Q: The target is the Antitoxin Xre/MbcA/ParS-like toxin-binding domain-containing protein from Vibrio ishigakensis: MQSQLDKSIQILSTWGANASQVEAILTSEFIQSELETRTKHIIAIQECLELLFSEQKRRVEFMAKKNKSALFPTKKPLEIISSGSLHDLEEVHAKVRSMVCI

The starting binder is a nanobody, numbered sequentially along its chain: QVQLVESGGGLVQPGGSLRLSCAASGSMNDERQMGWYRQAPGKQRELVAHILSGGIPLYADSVKGRFTISRDNAKNTVYLQMNSLKPEDTAVYYCNEAKNFSFLRYIFRGNGGQSWGQGTQVTVSS

Modelled complex:
């Protein structure tokens, strides 16, 4: 758990998250099972991005900058995740994973 | 136990700059996680900037773009470069080290019993 939590915070910061965004996504108020679920999604999103893009710069651009993907037409993926909603995190994960299957 | 000493605070006009230093007694490397925190009178201590393992910085939204955290392993020192200072930045600034991954969790929960030094005062006033 601690190793996955640290890795997830590193991933979020690499995508451009600030401290308040990290707290919203991985608040200390969540019980351990909730944190485990959230860290697994964050790590899996990054793993999907690594399959989609060979350069970390492109992965960051996809997550944190406006992109032309039909899957994310209005909000940047990082902005969606930063709501702190598990549903939003799961939805971004599912959308990014669907790109790997293409 | 690594001892940490904060320095570099002072009085500065709005728009000014200061560079805070955090000297560590032990060897500094990229695996050590260090952070700057601040506490204004009557407010809770908050994270300002943290350097994660691997050297990746994390910033509070209120300081992002104005403050830069950096590390000099040869000098066993972590720095906080503070530019474009505002009266709202007035606080005592503290340095602390994450001993494990859960340190950030305790900080987000308001410092869960962690010991703090005396810090270094930063005052931004015209």
């Amino acid at each position: 758990m601690q190793s996955q939590l640290d890795k997830s915070i590193q991933i979020l910061s690499t995508w451009g998250a600030n401290a308040s965004q990290v707290e919203a996504i991985l608040t200390s108020e969540f019980i351990q099972s909730e944190l485990e679920t959230r860290t697994k999604h964050i790590i899996a999103i990054q793993e999907c991005l690594e399959l989609l893009f060979s350069e970390q710069k492109r992965r960051v651009e996809f997550m944190a900058k406006k992109n032309k993907s039909a899957l994310f037409p209005t909000k940047k993926p990082l902005e969606i995740i930063s709501s702190g909603s598990l549903h939003d995190l799961e939805e971004v994960h599912a959308k990014v994973r669907s790109m790997v299957c293409i | 136990q690594v001892q940490l000493v904060e320095s570099g605070g002072g009085l500065v006009q709005p728009g000014g700059s200061l560079r805070l230093s955090c000297a560590a007694s032990g060897s500094m490397n990229d695996e050590r996680q260090m952070g700057w925190y601040r506490q204004a009178p009557g407010k809770q201590r908050e994270l300002v900037a943290h350097i994660l393992s691997g050297g990746i910085p994390l910033y509070a939204d209120s300081v992002k773009g104005r403050f830069t955290i950096s590390r000099d392993n040869a000098k066993n020192t972590v720095y906080l470069q503070m530019n474009s200072l505002k009266p709202e930045d007035t606080a005592v600034y503290y340095c602390n080290e994450a001993k494990n991954f859960s340190f950030l969790r305790y900080i987000f929960r308001g410092n869960g019993g962690q010991s703090w030094g005396q810090g270094t005062q930063v005052t931004v006033s015209s």

A: All structures and binding effects here are computed estimates that experiments would need to confirm.

Q: How does the binder's L52P/R109E variant bind compared with the starting design?

A: Far more weakly, the prediction says. L52 in CDR2 rests against target I9 and Q10, while R109 in CDR3 only grazes the target. No reliable pose emerges. Proline may distort CDR2, though the charge reversal could also matter.

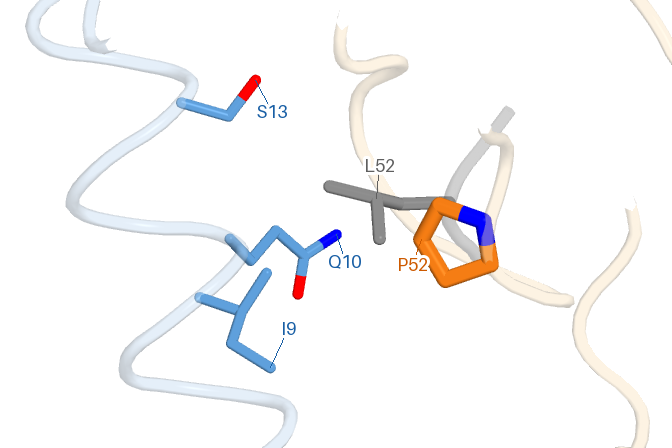
L52P near target I9, Q10 and S13, with the old side chain gray, the new one orange and target residues blue. Here and below, any dashes link polar atoms that lie close in one sampled model; the text counts only contacts that most of the models share.

Q: After I56M/L58R/F108W, does the nanobody bind more or less avidly?

A: Much less avidly, as modelled. I56 meets target Q10 and S13, L58 covers N18 and A19, and F108 lies against A19, V22 and E23. The variant cannot be placed confidently, perhaps because added bulk or charge disrupts these nonpolar contacts.

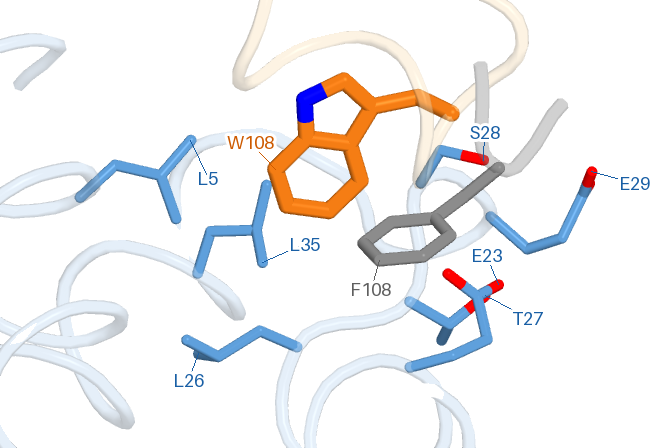
F108W, laid onto the earlier pose, near target E23, L26 and S28.

Q: Does P57A/S102A/R109G make a better binder?

A: No, a much worse one is predicted, with no dependable pose. P57's backbone hydrogen-bonds to target S13, and the other positions contribute little direct contact. Alanine keeps that backbone group, so lost loop rigidity is one possible explanation.

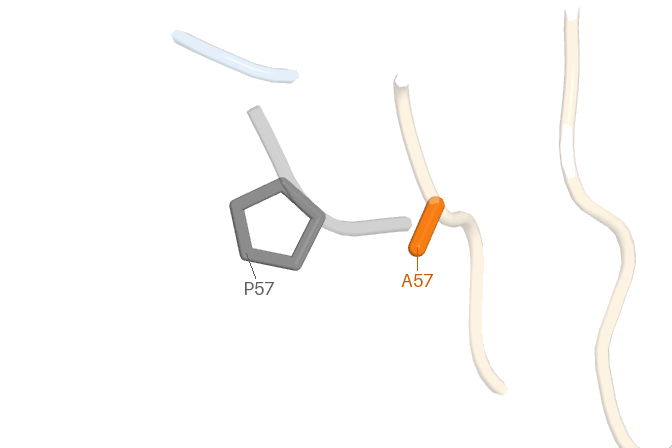
P57A, with no target residue close enough to be drawn.

Q: Does L58G/Y59F/F101Y enhance affinity?

A: No, predicted affinity is greatly diminished and the pose is uncertain. Glycine removes the side chain covering target N18 and A19, a plausible cost. Y59 bonds to target A19 backbone to backbone, which phenylalanine could also do, and F101 only brushes target Q2.

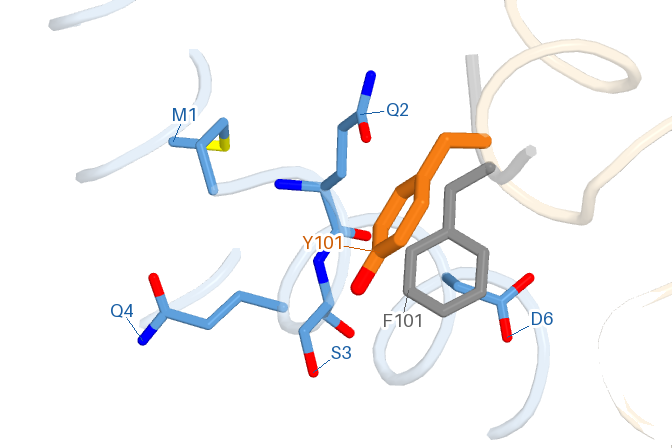
F101Y, laid onto the earlier pose, near target Q2, S3 and D6.

Q: Does L52F/S53P/R109S help or hurt?

A: Neither, by the prediction, so the starting design remains the current lead. F52 keeps leucine's contacts with target I9 and Q10. P53 loses serine's hydrogen bonds to target D6 and Q10, and S109 makes no lasting contact. Framework D61 gains a bond to the target's S20 backbone, possibly compensating.

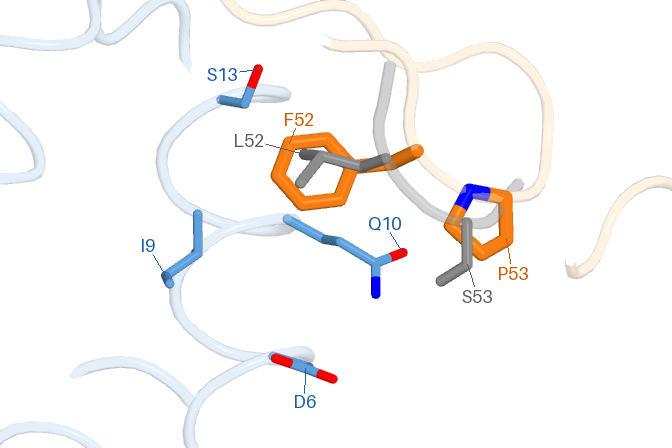
L52F and S53P beside target D6, I9, Q10 and S13.

Q: Is L58F/F101N/L104F affinity-enhancing, affinity-reducing or affinity-neutral?

A: Strongly affinity-reducing, as computed, with no trustworthy pose. F101 and L104 only skim target Q2 and I9, respectively. L58 has the firmer contact, and a ring may fit poorly against target N18 and A19, but its effect is not isolated.

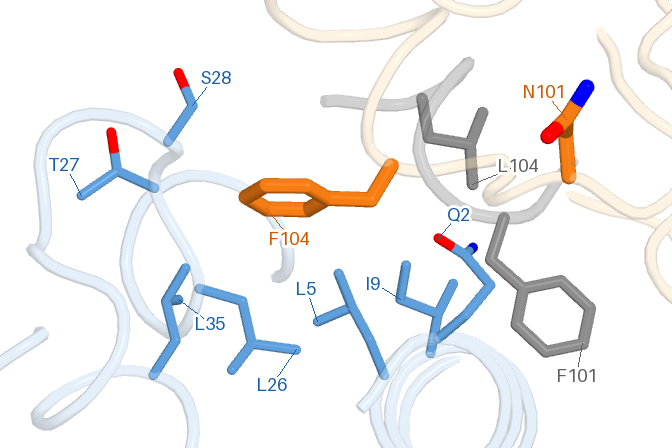
L104F and F101N near target Q2, L5, I9 and L26.

Q: How does the F101H/R109Y variant compare with the current lead?

A: It is expected to bind far more weakly, and no clear pose forms. Binder F101 merely grazes target Q2, as R109 does S28 and E29, so the contacts do not explain such a loss.

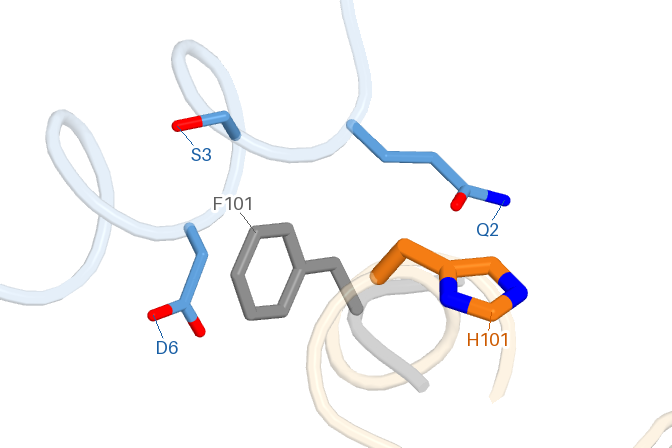
F101H, laid onto the earlier pose, near target Q2, S3 and D6.

Q: After L52F/I56V, is binding more or less avid?

A: Much more avid in the model, and this becomes the current lead. F52 reaches target D6 as well as I9 and Q10, while the smaller V56 keeps Q10 but releases S13. Binder K64 gains a hydrogen bond to the target's A17 backbone, and S53 loses its bond to Q10. The broad ring probably suits this helix face, although neither substitution appears alone.

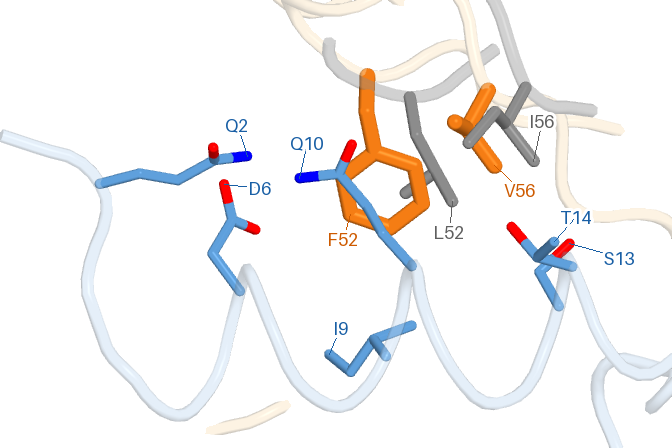
L52F and I56V beside target D6, I9, Q10 and S13.

Q: Does G54N/F108L improve the binder?

A: No, it is predicted to be worse. N54 in CDR2 adds a hydrogen bond to target Q10, but L108 loses phenylalanine's hold on A19, V22 and E23. Binder V56, K64 and L104 also let go of target Q10, A17 and L5, respectively. These losses seem to outweigh the new bond.

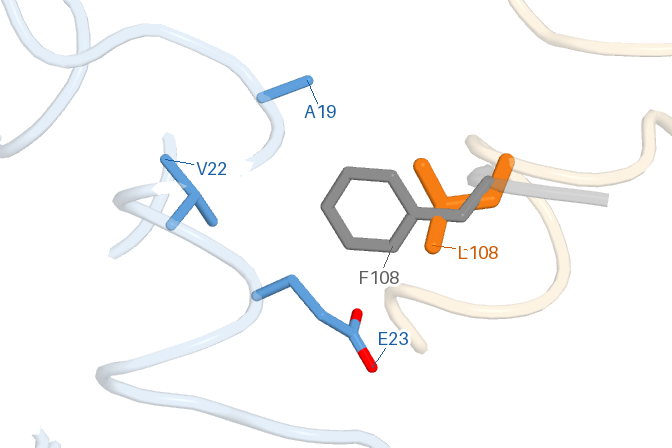
F108L near target A19, V22 and E23.

Q: Does G54N/F101I show enhanced affinity over the current lead?

A: No, computed affinity is diminished. Position 101 has no stable contact before or after. N54 again bonds to target Q10, while V56 loses Q10 and K64 loses target A17. The repetition suggests that asparagine shifts how CDR2 sits.

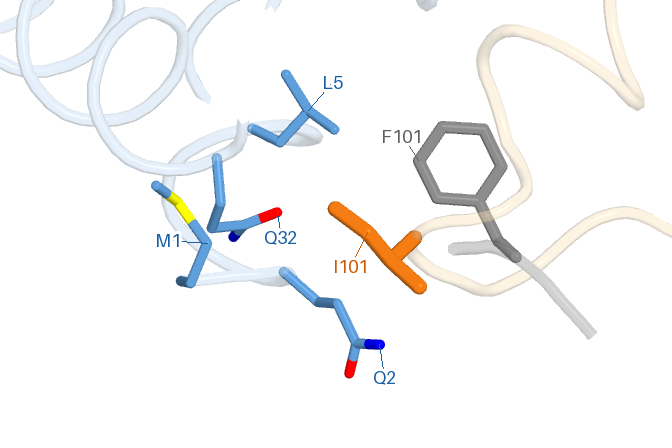
F101I near target M1, Q2, L5 and Q32.

Q: Does S53P/G54N help or hurt?

A: It hurts, according to the model. Position 53 has no firm contact either way. N54 bonds to target Q10, V56 moves from Q10 to S13, and binder Q33 and P57 lose their hydrogen bonds to target D6 and S13. G54N is common to these three setbacks, so glycine's flexibility may matter more than the added bond.

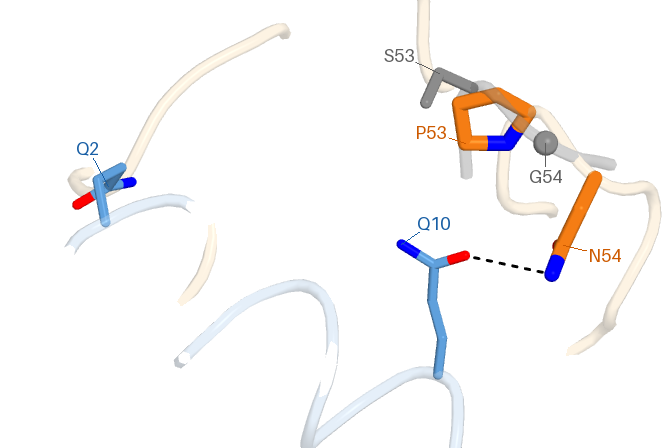
G54N and S53P near target Q2 and Q10.

Q: How would you categorise F52T/F101Y?

A: As sharply affinity-reducing in the prediction, without a credible pose. F101 has no stable contact to lose, whereas F52 spans target D6, I9 and Q10. Threonine is probably too small to cover that surface, though the tyrosine may contribute.

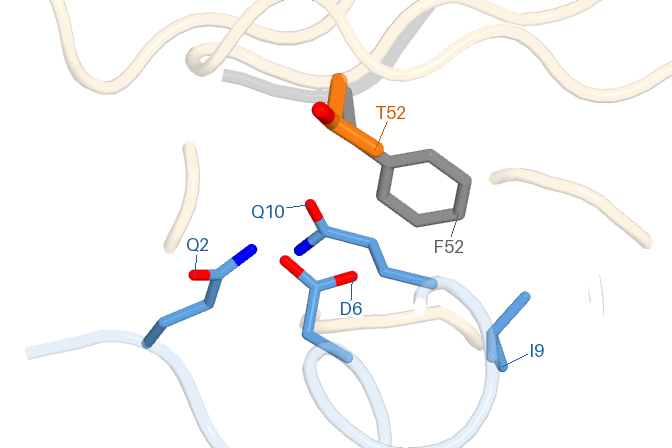
F52T, laid onto the earlier pose, near target D6, I9 and Q10.

Q: How does F52N/L104Y bind relative to the current lead?

A: Far more weakly, as modelled, and its placement is unresolved. Asparagine replaces the ring over target I9 with a small polar group. L104, now against target L5, L26 and S28, becomes bulkier and more polar. Either could spoil a hydrophobic contact.

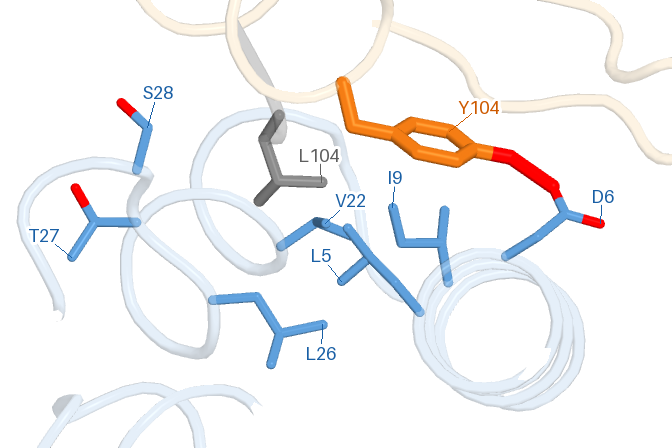
L104Y near target L5, I9, L26 and S28.

Q: After F103S/F108L/G112A, is binding more or less avid?

A: More avid, the prediction indicates, making this the current lead. In CDR3, S103 newly brushes target L5, L108 retains only E23, and A112, like the glycine, makes no lasting contact. Binder L104 moves from target L5 to V22 and E23, while D61 loses its hydrogen bond to target N18. The loop may settle better with L104 covering surface that F108 vacates. F108L also appears in a weaker variant, so the credit belongs to the combination.

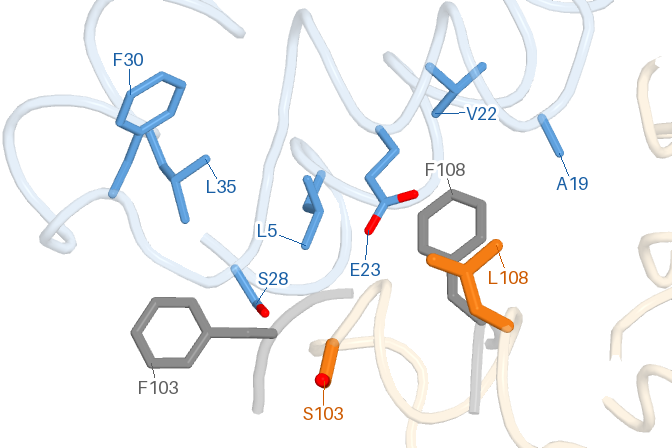
F108L and F103S near target L5, A19, V22 and E23.

Q: Does Q33Y/N111D make a better binder?

A: No, a far worse one is expected. Y33 in CDR1 keeps glutamine's hydrogen bond to target D6, position 111 has no stable contact either way, and D61 regains its bond to target N18. The contacts leave the drop unexplained.

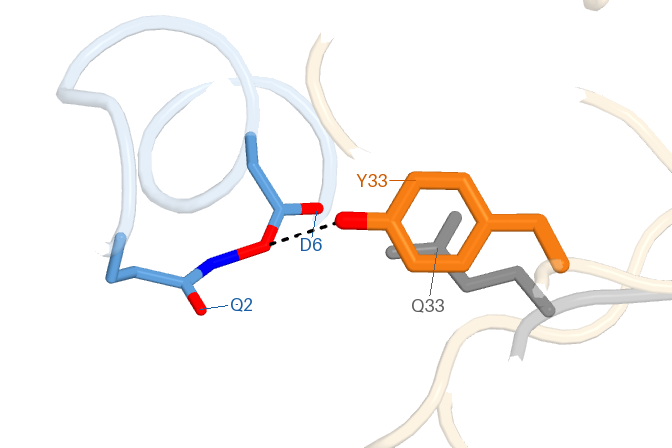
Q33Y beside target Q2 and D6.

Q: Does L58V/Y59V enhance affinity?

A: No, modelled affinity falls steeply, with no convincing pose. Valine may be too short to replace L58 against target N18 and A19. Adjacent beta-branched residues could also disturb the backbone bond from position 59 to target A19.

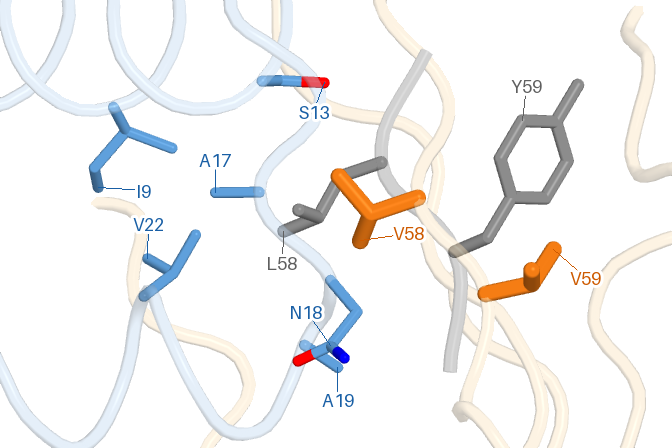
L58V and Y59V near target A17, N18 and A19.

Q: Does F52V/F101Y/I107L help or hurt?

A: It is predicted to hurt badly, leaving the pose undefined. F101 lightly touches target Q2, L5 and D6, and I107 grazes I9. Valine is hydrophobic but much smaller than F52, suggesting that size matters there. However, every variant carrying F101Y also fares poorly.

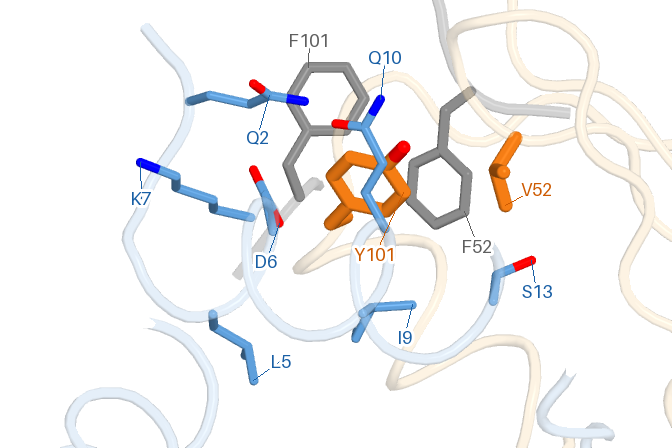
F101Y and F52V near target Q2, L5, D6, I9 and Q10.

Q: Which category fits L58D/S103G?

A: Strongly affinity-reducing, as computed, and no reliable complex forms. Aspartate puts a charge where L58 covers target N18 and A19, which is probably costly. S103 has only a faint contact with target L5, though glycine could loosen CDR3.

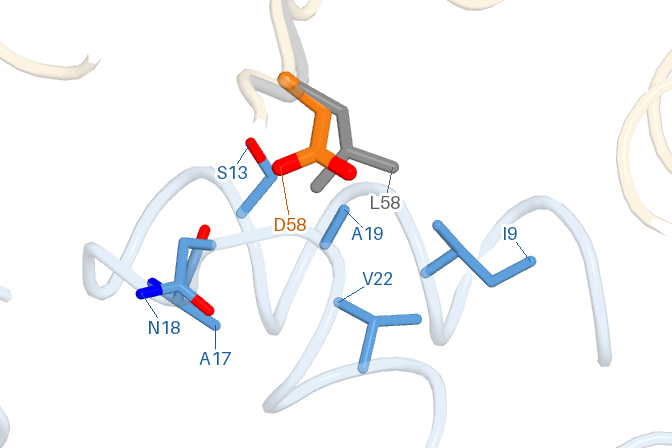
L58D, laid onto the earlier pose, near target A17, N18 and A19.

Q: Which design is best overall?

A: The one carrying L52F/I56V/F103S/F108L/G112A, with a confidently modelled interface and far stronger predicted binding than the start: QVQLVESGGGLVQPGGSLRLSCAASGSMNDERQMGWYRQAPGKQRELVAHIFSGGVPLYADSVKGRFTISRDNAKNTVYLQMNSLKPEDTAVYYCNEAKNFSSLRYILRGNAGQSWGQGTQVTVSS

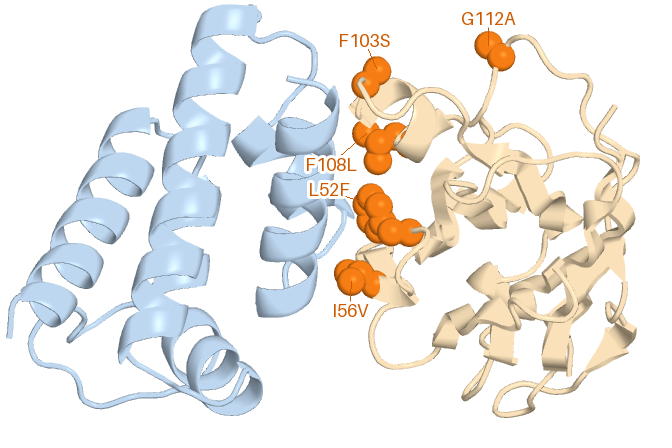
The final complex, with the target pale blue, the binder pale orange and side chains that differ from the start as orange spheres.

Q: What does this target want from a binder?

A: The predictions favor a large hydrophobic side chain at binder position 52, best seen with phenylalanine over target D6, I9 and Q10, with V56 alongside. They favor leucine at 58 against target N18 and A19, and leucines at 104 and 108 along the helix bearing V22 and E23.

Hydrogen bonds surround this packing. Binder Q33 bonds to target D6, D61 to S20, and K64 to the G16 backbone, while the backbones of P57 and Y59 engage target S13 and A19.

The predictions argue against proline or small or polar residues at 52, replacing L58, asparagine at 54, and changing F101 despite its slight contact. Every round combines substitutions, so these preferences remain inferences.